# Designing a minibinder for a ligase-like protein

A site that mixes exposed hydrophobic groups with charges of both signs poses a difficult chemical problem. A binder has to cover the nonpolar surface while offering a partner to each polar group it shields from water. Our target, an ATP-dependent DNA ligase-like protein from Bacillaceae, presents such a site.

The target sequence, which may be a single domain: MVTHCQYFEAIKQHELEGIVQKKADSKYQINKRSHDWLKVINYQYEDVYISGLRKDEFGLLLNFDNGRYAGLLEFMSQVNRKEFYKQYRDYIVEENDKFIYLDPKLKAKVKYRNLTKKGLLRIPSFVKWAN

The starting minibinder, 92 residues long: PEIKKINGKPTIVVKSVKEMIDLIKKFAKDQGLEDNLEVKFDTSDETDEKGRKYRVFTADVQVDQPDEVYEDPEKITEAKKKLQKMMIEFVQ

The predicted pose of the binder on its target:
């Protein structure tokens, strides 16, 4: 589920953004039972290829390097989403009512906490483009 | 908090980052999801139709699911829609 929060008041940006950004960049696990989501749990990293996009809501189909389905990416910054949307059309292979499938040429690094028993990424998050 | 349609999607709009965080915490407690909720924050700088500049803080919220959900992107989508409905009902 995507929840967007907008506000029109001036806020002391550096104080709030600094807290959120620092917590999001942390590689150390901070007790998974904590309800302070300004803390970042230690993550694993993987390079993946983008093999498609969901049409109804933001979501990117991912493949591992060997071409196997890796999962669905739903966490990605608006800046990186905009960059993806500028270029994905050059990679379109086919389309149905729910997904647009892409030639898997766009490579990204993602992070995740753990894998499913079948080795799929659970709740992957976009980290950066991987040239 | 109020619900607005942004880019064709029902969106929960709050007045501040503090209100956003408090709403998500309250929702998580009400639903018993404190251990299963994943939240990713983002910011973007936007301009409205009248040229006024503002900053948008967004929270992407997901609930940890059984393994079989992650094996099927349509089941992931169904789970996302269910969570969205729950959060909107909580705000109303």
């Amino acid at each position: 589920m995507v929840t967007h929060c907008q506000y029109f008041e001036a806020i002391k940006q550096h104080e709030l953004e600094g807290i959120v950004q620092k917590k999001a960049d942390s590689k150390y696990q901070i007790n998974k039972r904590s309800h302070d989501w300004l803390k970042v749990i230690n993550y694993q990293y993987e390079d993946v290829y983008i093999s498609g996009l969901r049409k109804d809501e933001f979501g990117l189909l991912l493949n591992f390097d060997n071409g196997r389905y890796a999962g669905l990416l739903e966490f990605m910054s608006q800046v990186n989403r905009k960059e993806f949307y500028k270029q994905y059309r050059d990679y379109i292979v086919e389309e149905n009512d729910k997904f647009i499938y892409l030639d898997p040429k766009l490579k990204a690094k993602v992070k995740y906490r753990n894998l499913t028993k079948k080795g799929l990424l659970r709740i992957p998050s976009f980290v950066k483009w991987a040239n | 908090p109020e619900i607005k349609k942004i880019n064709g999607k029902p969106t929960i709009v709050v007045k501040s980052v503090k209100e956003m965080i408090d709403l998500i915490k309250k929702f998580a407690k009400d639903q018993g999801l404190e251990d299963n909720l994943e939240v990713k924050f983002d910011t973007s700088d936007e301009t409205d139709e009248k040229g006024r500049k503002y900053r948008v803080f967004t929270a992407d919220v997901q609930v940890d699911q059984p393994d079989e959900v992650y094996e099927d992107p349509e089941k992931i989508t169904e789970a996302k829609k269910k969570l969205q409905k729950m959060m909107i009902e909580f705000v109303q």

All structures and outcomes here come from computational predictions of the interface, not from measurements. Each step mutates the template, meaning the best design so far. Target residues are always labelled as such, and all others belong to the binder.

## The binder's sheet and its neighbours

Step 1 makes Lys40Glu, Val56Ala, Gln62Met and Glu71Asp, and predicted affinity decreases relative to the template. Glu40 in strand 3 removes a positive charge near target Lys111 but only grazes target Phe75, against which the lysine rested. In strand 4, Ala56 loses target Gln6, while Met62 trades a hydrogen bond to target Glu74 for contact with target Ile123. Asp71 in helix 2 keeps the salt bridge to target Lys118 but loses target Leu120. The binder shifts, and the starting design remains the template.

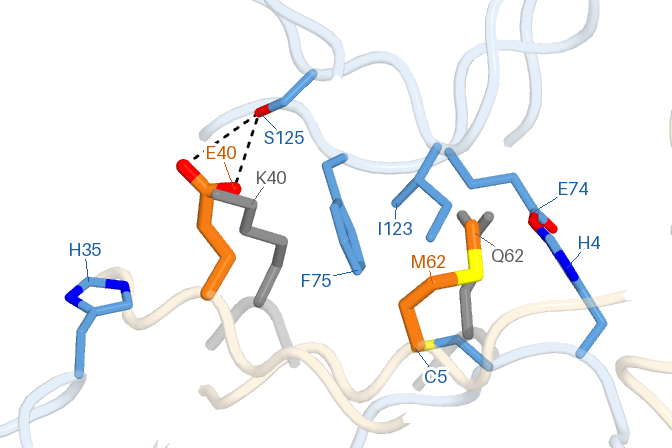
Gln62Met and Lys40Glu with target Glu74, Phe75, Ile123 and Ser125, showing old side chains in gray, new ones in orange and target residues in blue. Throughout, dashed lines are the polar contacts of just the one model drawn; the text counts only contacts that most of the models share.

In step 2, Ile12Leu, Glu34Ser, Asp60Asn and Glu71Asp, placed in the template, shift predicted binding very unfavorably. Neutral Asn60 stays against target Phe75 but cannot keep aspartate's salt bridge to target Arg81, a plausible cost. Leu12 settles against target Cys5, Ser34 loses a marginal contact, and Asp71 exchanges the bridge to target Lys118 for a hydrogen bond to target Thr116.

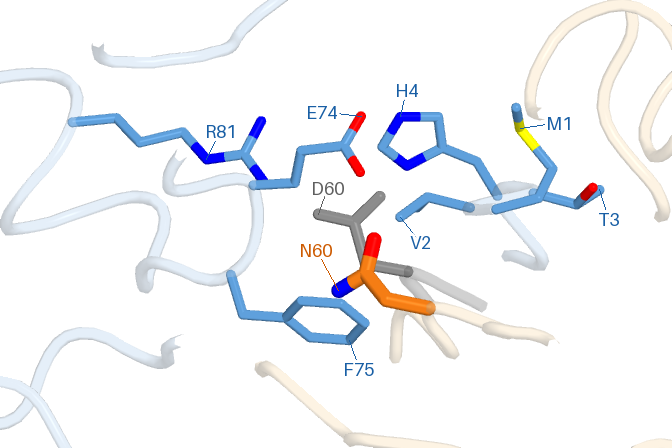
Asp60Asn with target Val2, Phe75 and Arg81.

In step 3, the modelled variant carrying Lys9Asn, Ile24Phe, Thr43Leu and Thr58Asn binds less favorably than the template. Lys9 reaches the backbone of target Asp56 and the carboxylate of target Glu57, whereas the shorter, neutral asparagine holds neither. Phe24 loses isoleucine's packing against target Trp37. Asn58 adds contact with target Gln78, and position 43 stays out of the interface.

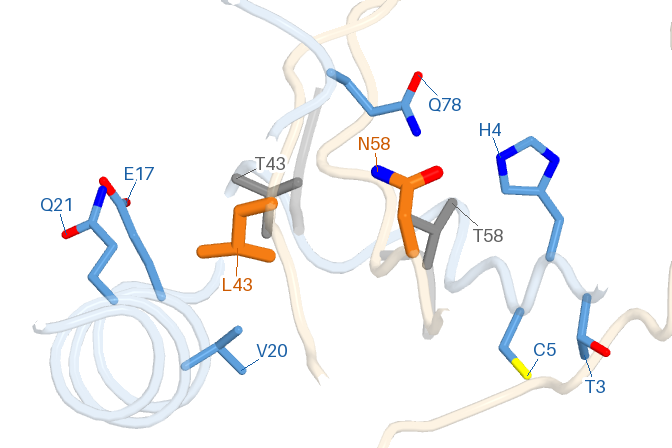
Thr58Asn and Thr43Leu with target His4, Val20 and Gln78.

## Helix 3 and the strands near target Phe75

Step 4 makes Val63Ala, Ile76Val and Lys80Arg, and predicted affinity increases over the template. Lys80 forms a salt bridge with target Glu74, while Arg80 bridges to both target Glu57 and Glu74, although target Arg54 remains close. The broad guanidinium group may suit this acidic pair. However, Val76 still touches target Leu72 and position 63 has no steady contact, so their contributions cannot be separated from arginine's. This variant becomes the template.

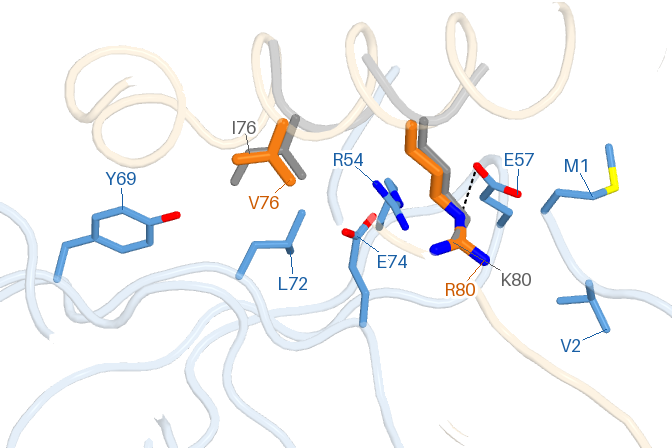
Lys80Arg and Ile76Val with target Arg54, Glu57, Leu72 and Glu74.

In step 5, Val14Met, Val56Ala and Gln62Lys leave predicted binding about where it was. Met14 loses a backbone hydrogen bond to target His4, Ala56 loses target Phe8, and Lys62 keeps glutamine's neighbours. The binder moves, and Arg80 loses its bridge to target Glu74. The contacts do not explain why these losses are tolerated. The template is unchanged.

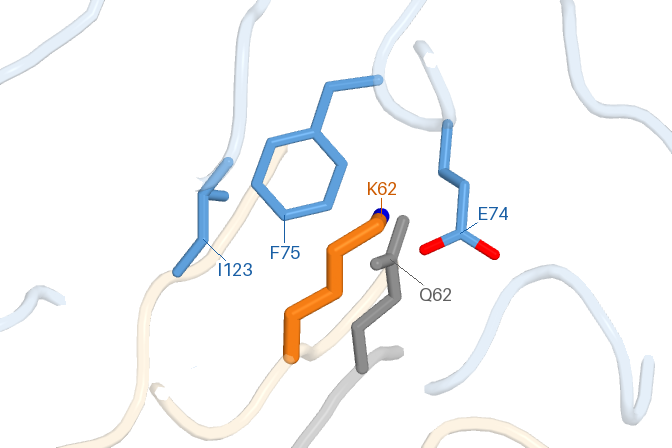
Gln62Lys with target Glu74, Phe75 and Ile123.

In step 6, the Lys40Phe, Asp42Lys and Ala59Glu variant is computed to bind far less favorably than the template. Asp42 accepts a hydrogen bond from the backbone of target Gln78; lysine loses it and brings a positive charge near target Arg81. Glu59 loses alanine's backbone pairing with target Thr3. Phe40 does lie against target Phe75 and Met76, but in a displaced binder that apparently cannot compensate.

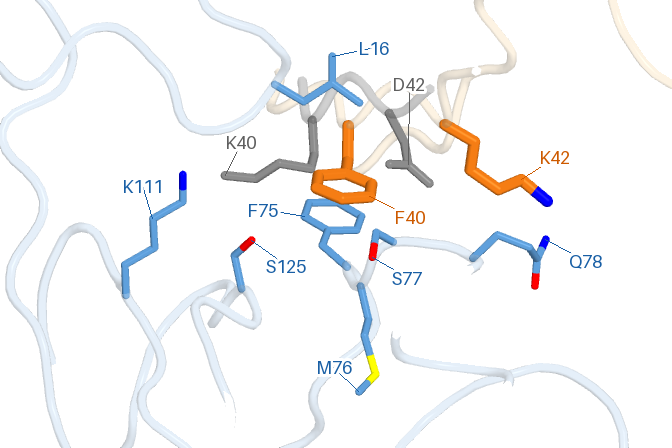
Lys40Phe and Asp42Lys with target Phe75, Met76, Ser77 and Gln78.

Step 7 makes Ile12Phe, Ser16Asn, Gln62Tyr and Thr77Ser, and predicted affinity falls far below the template's. Phe12 adds backbone pairing with target Gln6, Tyr62 does likewise with target Met1, and Asn16 meets target Tyr7. Ser77 keeps the hydrogen bond to target Arg54 but loses threonine's packing. The local contacts hardly explain so large a drop, though losses at Lys9 and Glu38 may contribute.

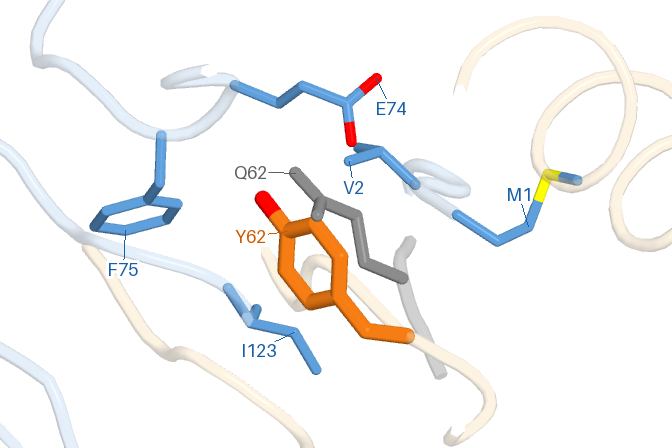
Gln62Tyr with target Met1, Val2, Phe75 and Ile123.

In step 8, Lys40Glu, Gln62Tyr and Lys81His shift the template's predicted binding unfavorably. Glu40 gains a hydrogen bond to target Ser125, but Tyr62 loses target Ile123 as the binder repositions. His81 replaces lysine's salt bridge to target Asp56 with a hydrogen bond to target Glu57. A mostly neutral histidine may be a poorer partner for this acidic patch.

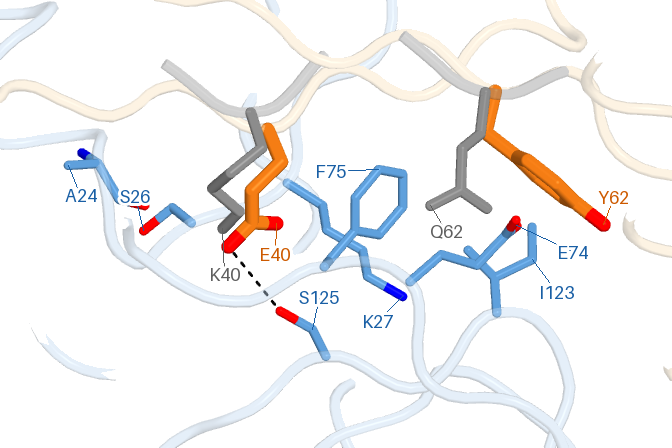
Lys40Glu and Gln62Tyr with target Glu74, Phe75, Ile123 and Ser125.

In step 9, the modelled Val17Pro, Val56Ile and Arg80Lys variant binds about as favorably as the template. Pro17 turns glancing contacts into packing against target Tyr7 and Tyr28, and Ile56 adds target Gln6. Lys80 keeps the bridge to target Glu57 but not to target Glu74. Gains and losses may cancel, and the template keeps Arg80.

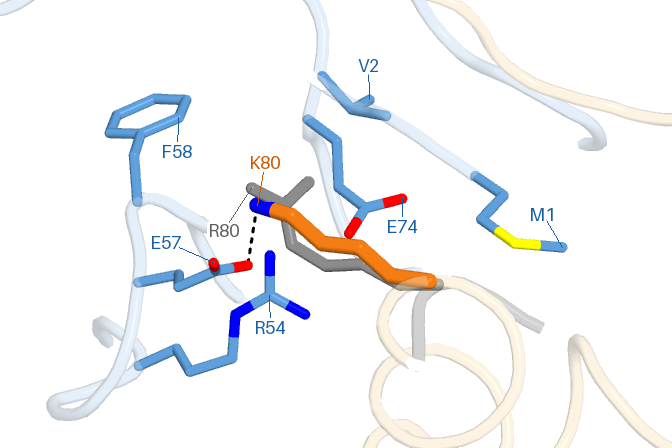
Arg80Lys with target Met1, Arg54, Glu57 and Glu74.

## Backbone pairing with the target's N-terminus

Step 10 makes Ala59Val, Asp60Val and Gln62Leu, and predicted affinity drops sharply from the template's. Val60 and Leu62 still touch target Phe75, but the binder shifts, position 60 loses its bridge to target Arg81, and position 59 no longer pairs with target Thr3. Hydrophobic contact seems a poor substitute for these polar links.

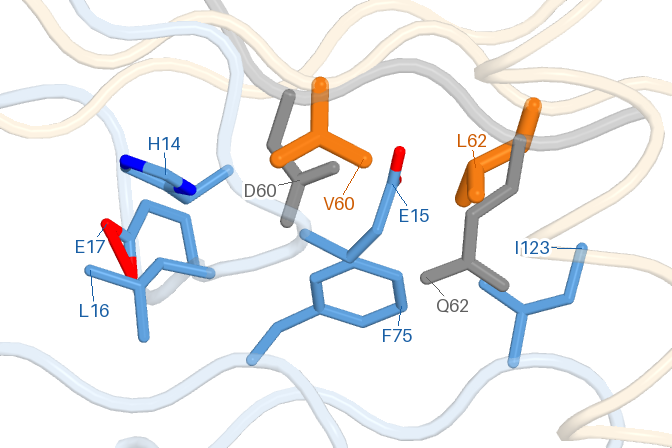
Asp60Val and Gln62Leu with target Leu16, Glu17, Phe75 and Ile123, with the old binder laid onto the new pose.

In step 11, Val13Asp, Lys25Ser, Ala59Val and Thr77Gln move predicted binding far below the template's. Asp13 reaches target Phe8, Ser25 hydrogen-bonds to target Trp37, and Gln77 moves its hydrogen bonding from target Arg54 to target Asp56 and Glu57. Val59 again loses the backbone pairing, and neighbouring Asp60 loses its salt bridge. Together with steps 6 and 10, this suggests that position 59 has little room.

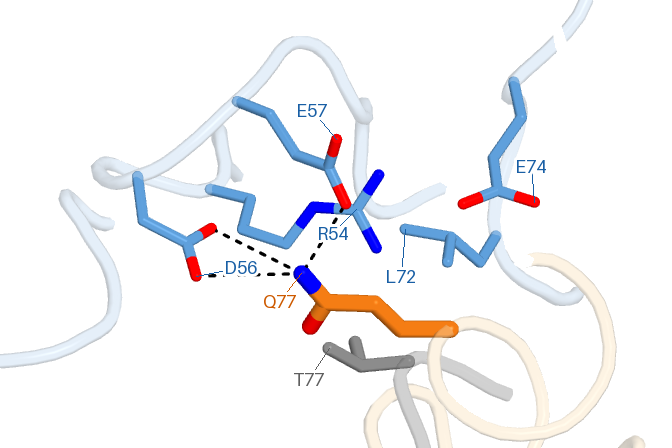
Thr77Gln with target Arg54, Asp56 and Glu57.

In step 12, the Pro10Val, Ile12Ala and Val61Pro variant is predicted to bind far less favorably than the template. Ile12 and Val61 pair with the backbones of target His4 and Met1 respectively, and both links vanish as the binder moves. Proline has no amide hydrogen and fits strands poorly, while alanine offers little packing surface, so either could be responsible. Position 10 has no steady contact before or after.

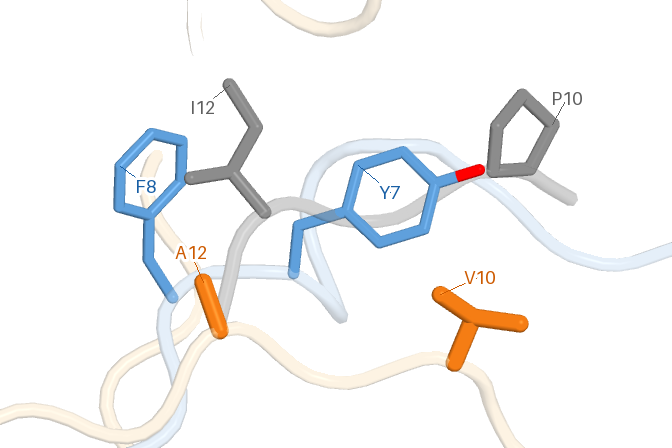
Ile12Ala and Pro10Val with target Tyr7 and Phe8, with the old binder superposed on the new pose.

## Helix 2 and the sheet by the target's C-terminal region

Step 13 makes Val17Tyr, Leu37Ala, Glu38Arg and Glu71Ile, and predicted affinity decreases greatly against the template. The variant cannot be placed reliably, so only the old contacts guide us. Val17 and Leu37 make little or no contact, but Glu38 and Glu71 form salt bridges with target Arg113 and Lys118. Reversing one charge and removing the other probably suits this basic surface badly.

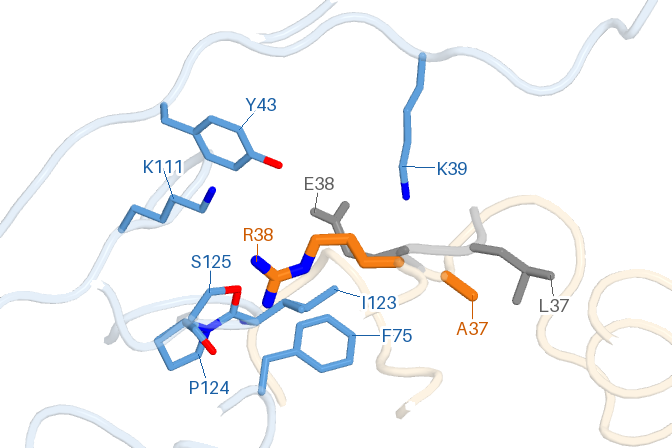
Glu38Arg and Leu37Ala with target Tyr43, Phe75, Lys111 and Ile123, with the variant laid onto the template's pose.

In step 14, Arg55Thr, Gln62Met, Glu71Val and Thr77Phe shift the template's computed binding very unfavorably. The binder's position is again uncertain. Valine cannot replace Glu71's salt bridge, nor phenylalanine Thr77's hydrogen bond to target Arg54, which offers a possible explanation. Arg55 has no steady contact to lose, and the effect of Met62 cannot be read.

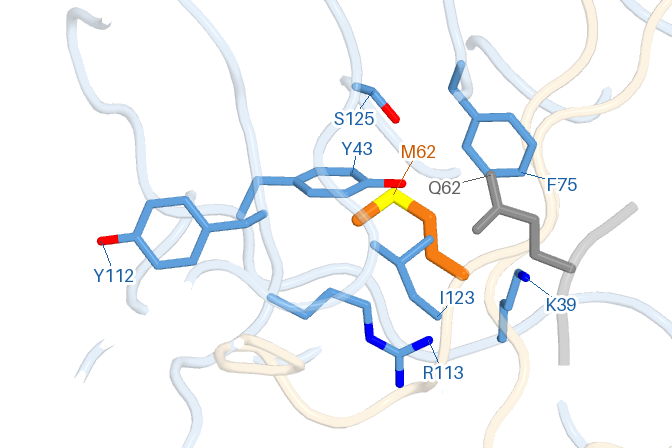
Gln62Met with target Phe75, Arg113 and Ile123, with the variant superposed on the template's pose.

In step 15, the modelled Lys25Arg, Lys40Glu and Asp60Asn variant binds less favorably than the template. Arg25 preserves contact with target Trp37, and Glu40 hydrogen-bonds to target Ser125. As in step 2, Asn60 forfeits the bridge to target Arg81, which again points to a role for that charge. Glu38 also leaves target Tyr43 and Phe75 and pairs with target Lys27.

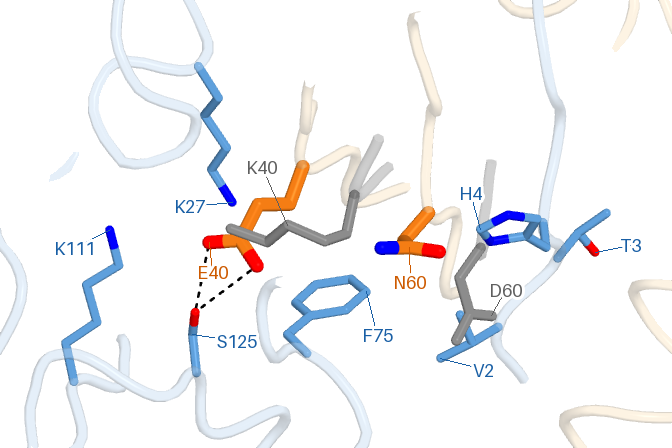
Lys40Glu and Asp60Asn with target Val2, Lys27, Phe75 and Ser125.

Step 16 makes Tyr70Asp, Gln84Met and Ile88Trp, and predicted affinity falls steeply relative to the template. Tyr70 lies across target Thr116, Arg122 and Ile123. The small aspartate bridges to that arginine but loses the isoleucine, and Asp64 gives up its own bridge to the same arginine. Met84 and Trp88 both lose target Met1 in the shifted complex, and Gln84's hydrogen bond to target Glu57 disappears.

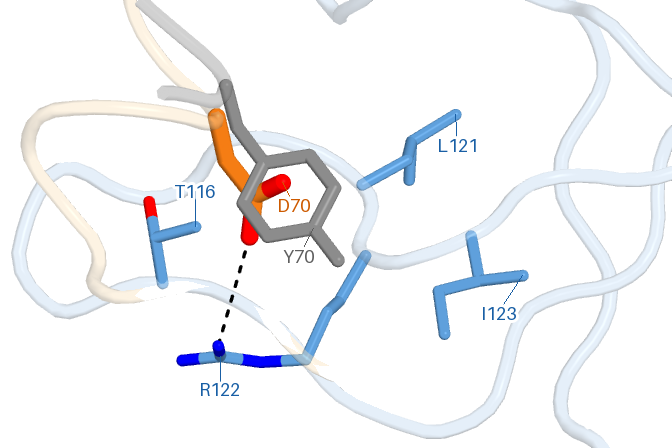
Tyr70Asp with target Thr116, Arg122 and Ile123.

In step 17, Lys40Glu, Val56Ala, Gln62Met and Lys82Arg, placed in the template, shift predicted binding favorably and are carried forward. Glu40 keeps target Phe75, hydrogen-bonds to target Ser125 and removes the like charge near target Lys111. Flexible Met62 retains glutamine's neighbours, adds target Met1 and Val2, and pairs with the backbone of target Met1. Ala56 loses target Phe8, and position 82 remains without steady contact. Step 1 shares three of these mutations, but includes Glu71Asp and lacks both Lys82Arg and the step 4 changes, so their value appears to depend on context.

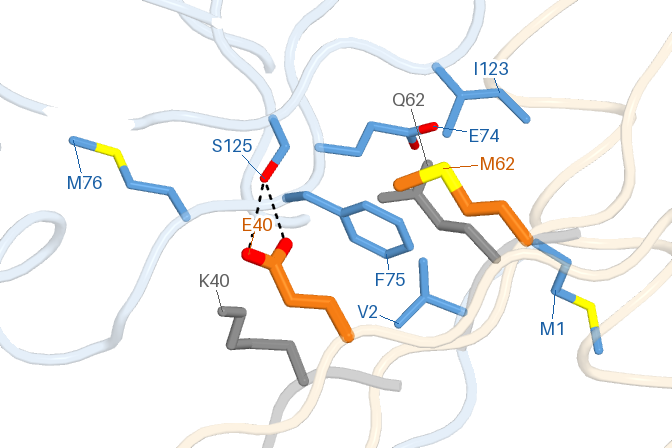
Gln62Met and Lys40Glu with target Met1, Val2, Phe75, Ile123 and Ser125.

## The whole interface

The best design comes from step 17 and is predicted to bind far better than the start. It carries Lys40Glu, Val56Ala, Gln62Met, Val63Ala, Ile76Val, Lys80Arg and Lys82Arg.

Its sequence: PEIKKINGKPTIVVKSVKEMIDLIKKFAKDQGLEDNLEVEFDTSDETDEKGRKYRAFTADVMADQPDEVYEDPEKVTEARKRLQKMMIEFVQ

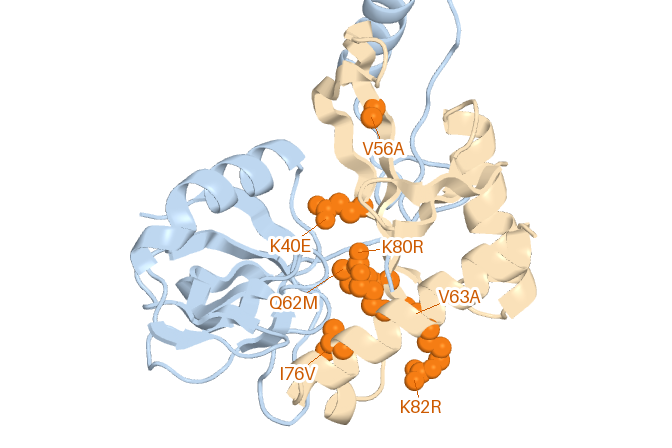
The final complex, with the target in pale blue, the binder in pale orange and side chains that differ from the start as orange spheres.

Because the mutations come in groups, preferences at single positions remain inferences. The predictions favor matching charge patch by patch: acids at binder positions 38, 60 and 71 for target Arg113, Arg81 and Lys118, and bases at 9, 80 and 81 for target Asp56, Glu57 and Glu74. They favor hydrogen-bonding side chains in Asp42 and Thr77, an aromatic ring at 70, and isoleucine packing at 12 and 24. Glu40 and Met62 suit the surface around target Phy75 in the final combination, though not in every background.

The predictions also favor strands that can lie along the target's N-terminus, with a small residue at 59 and no proline at 61. They disfavor neutralizing Asp60, replacing Glu71 or Thr77, and putting positive charge at 38 or 42, even when new contacts appear elsewhere.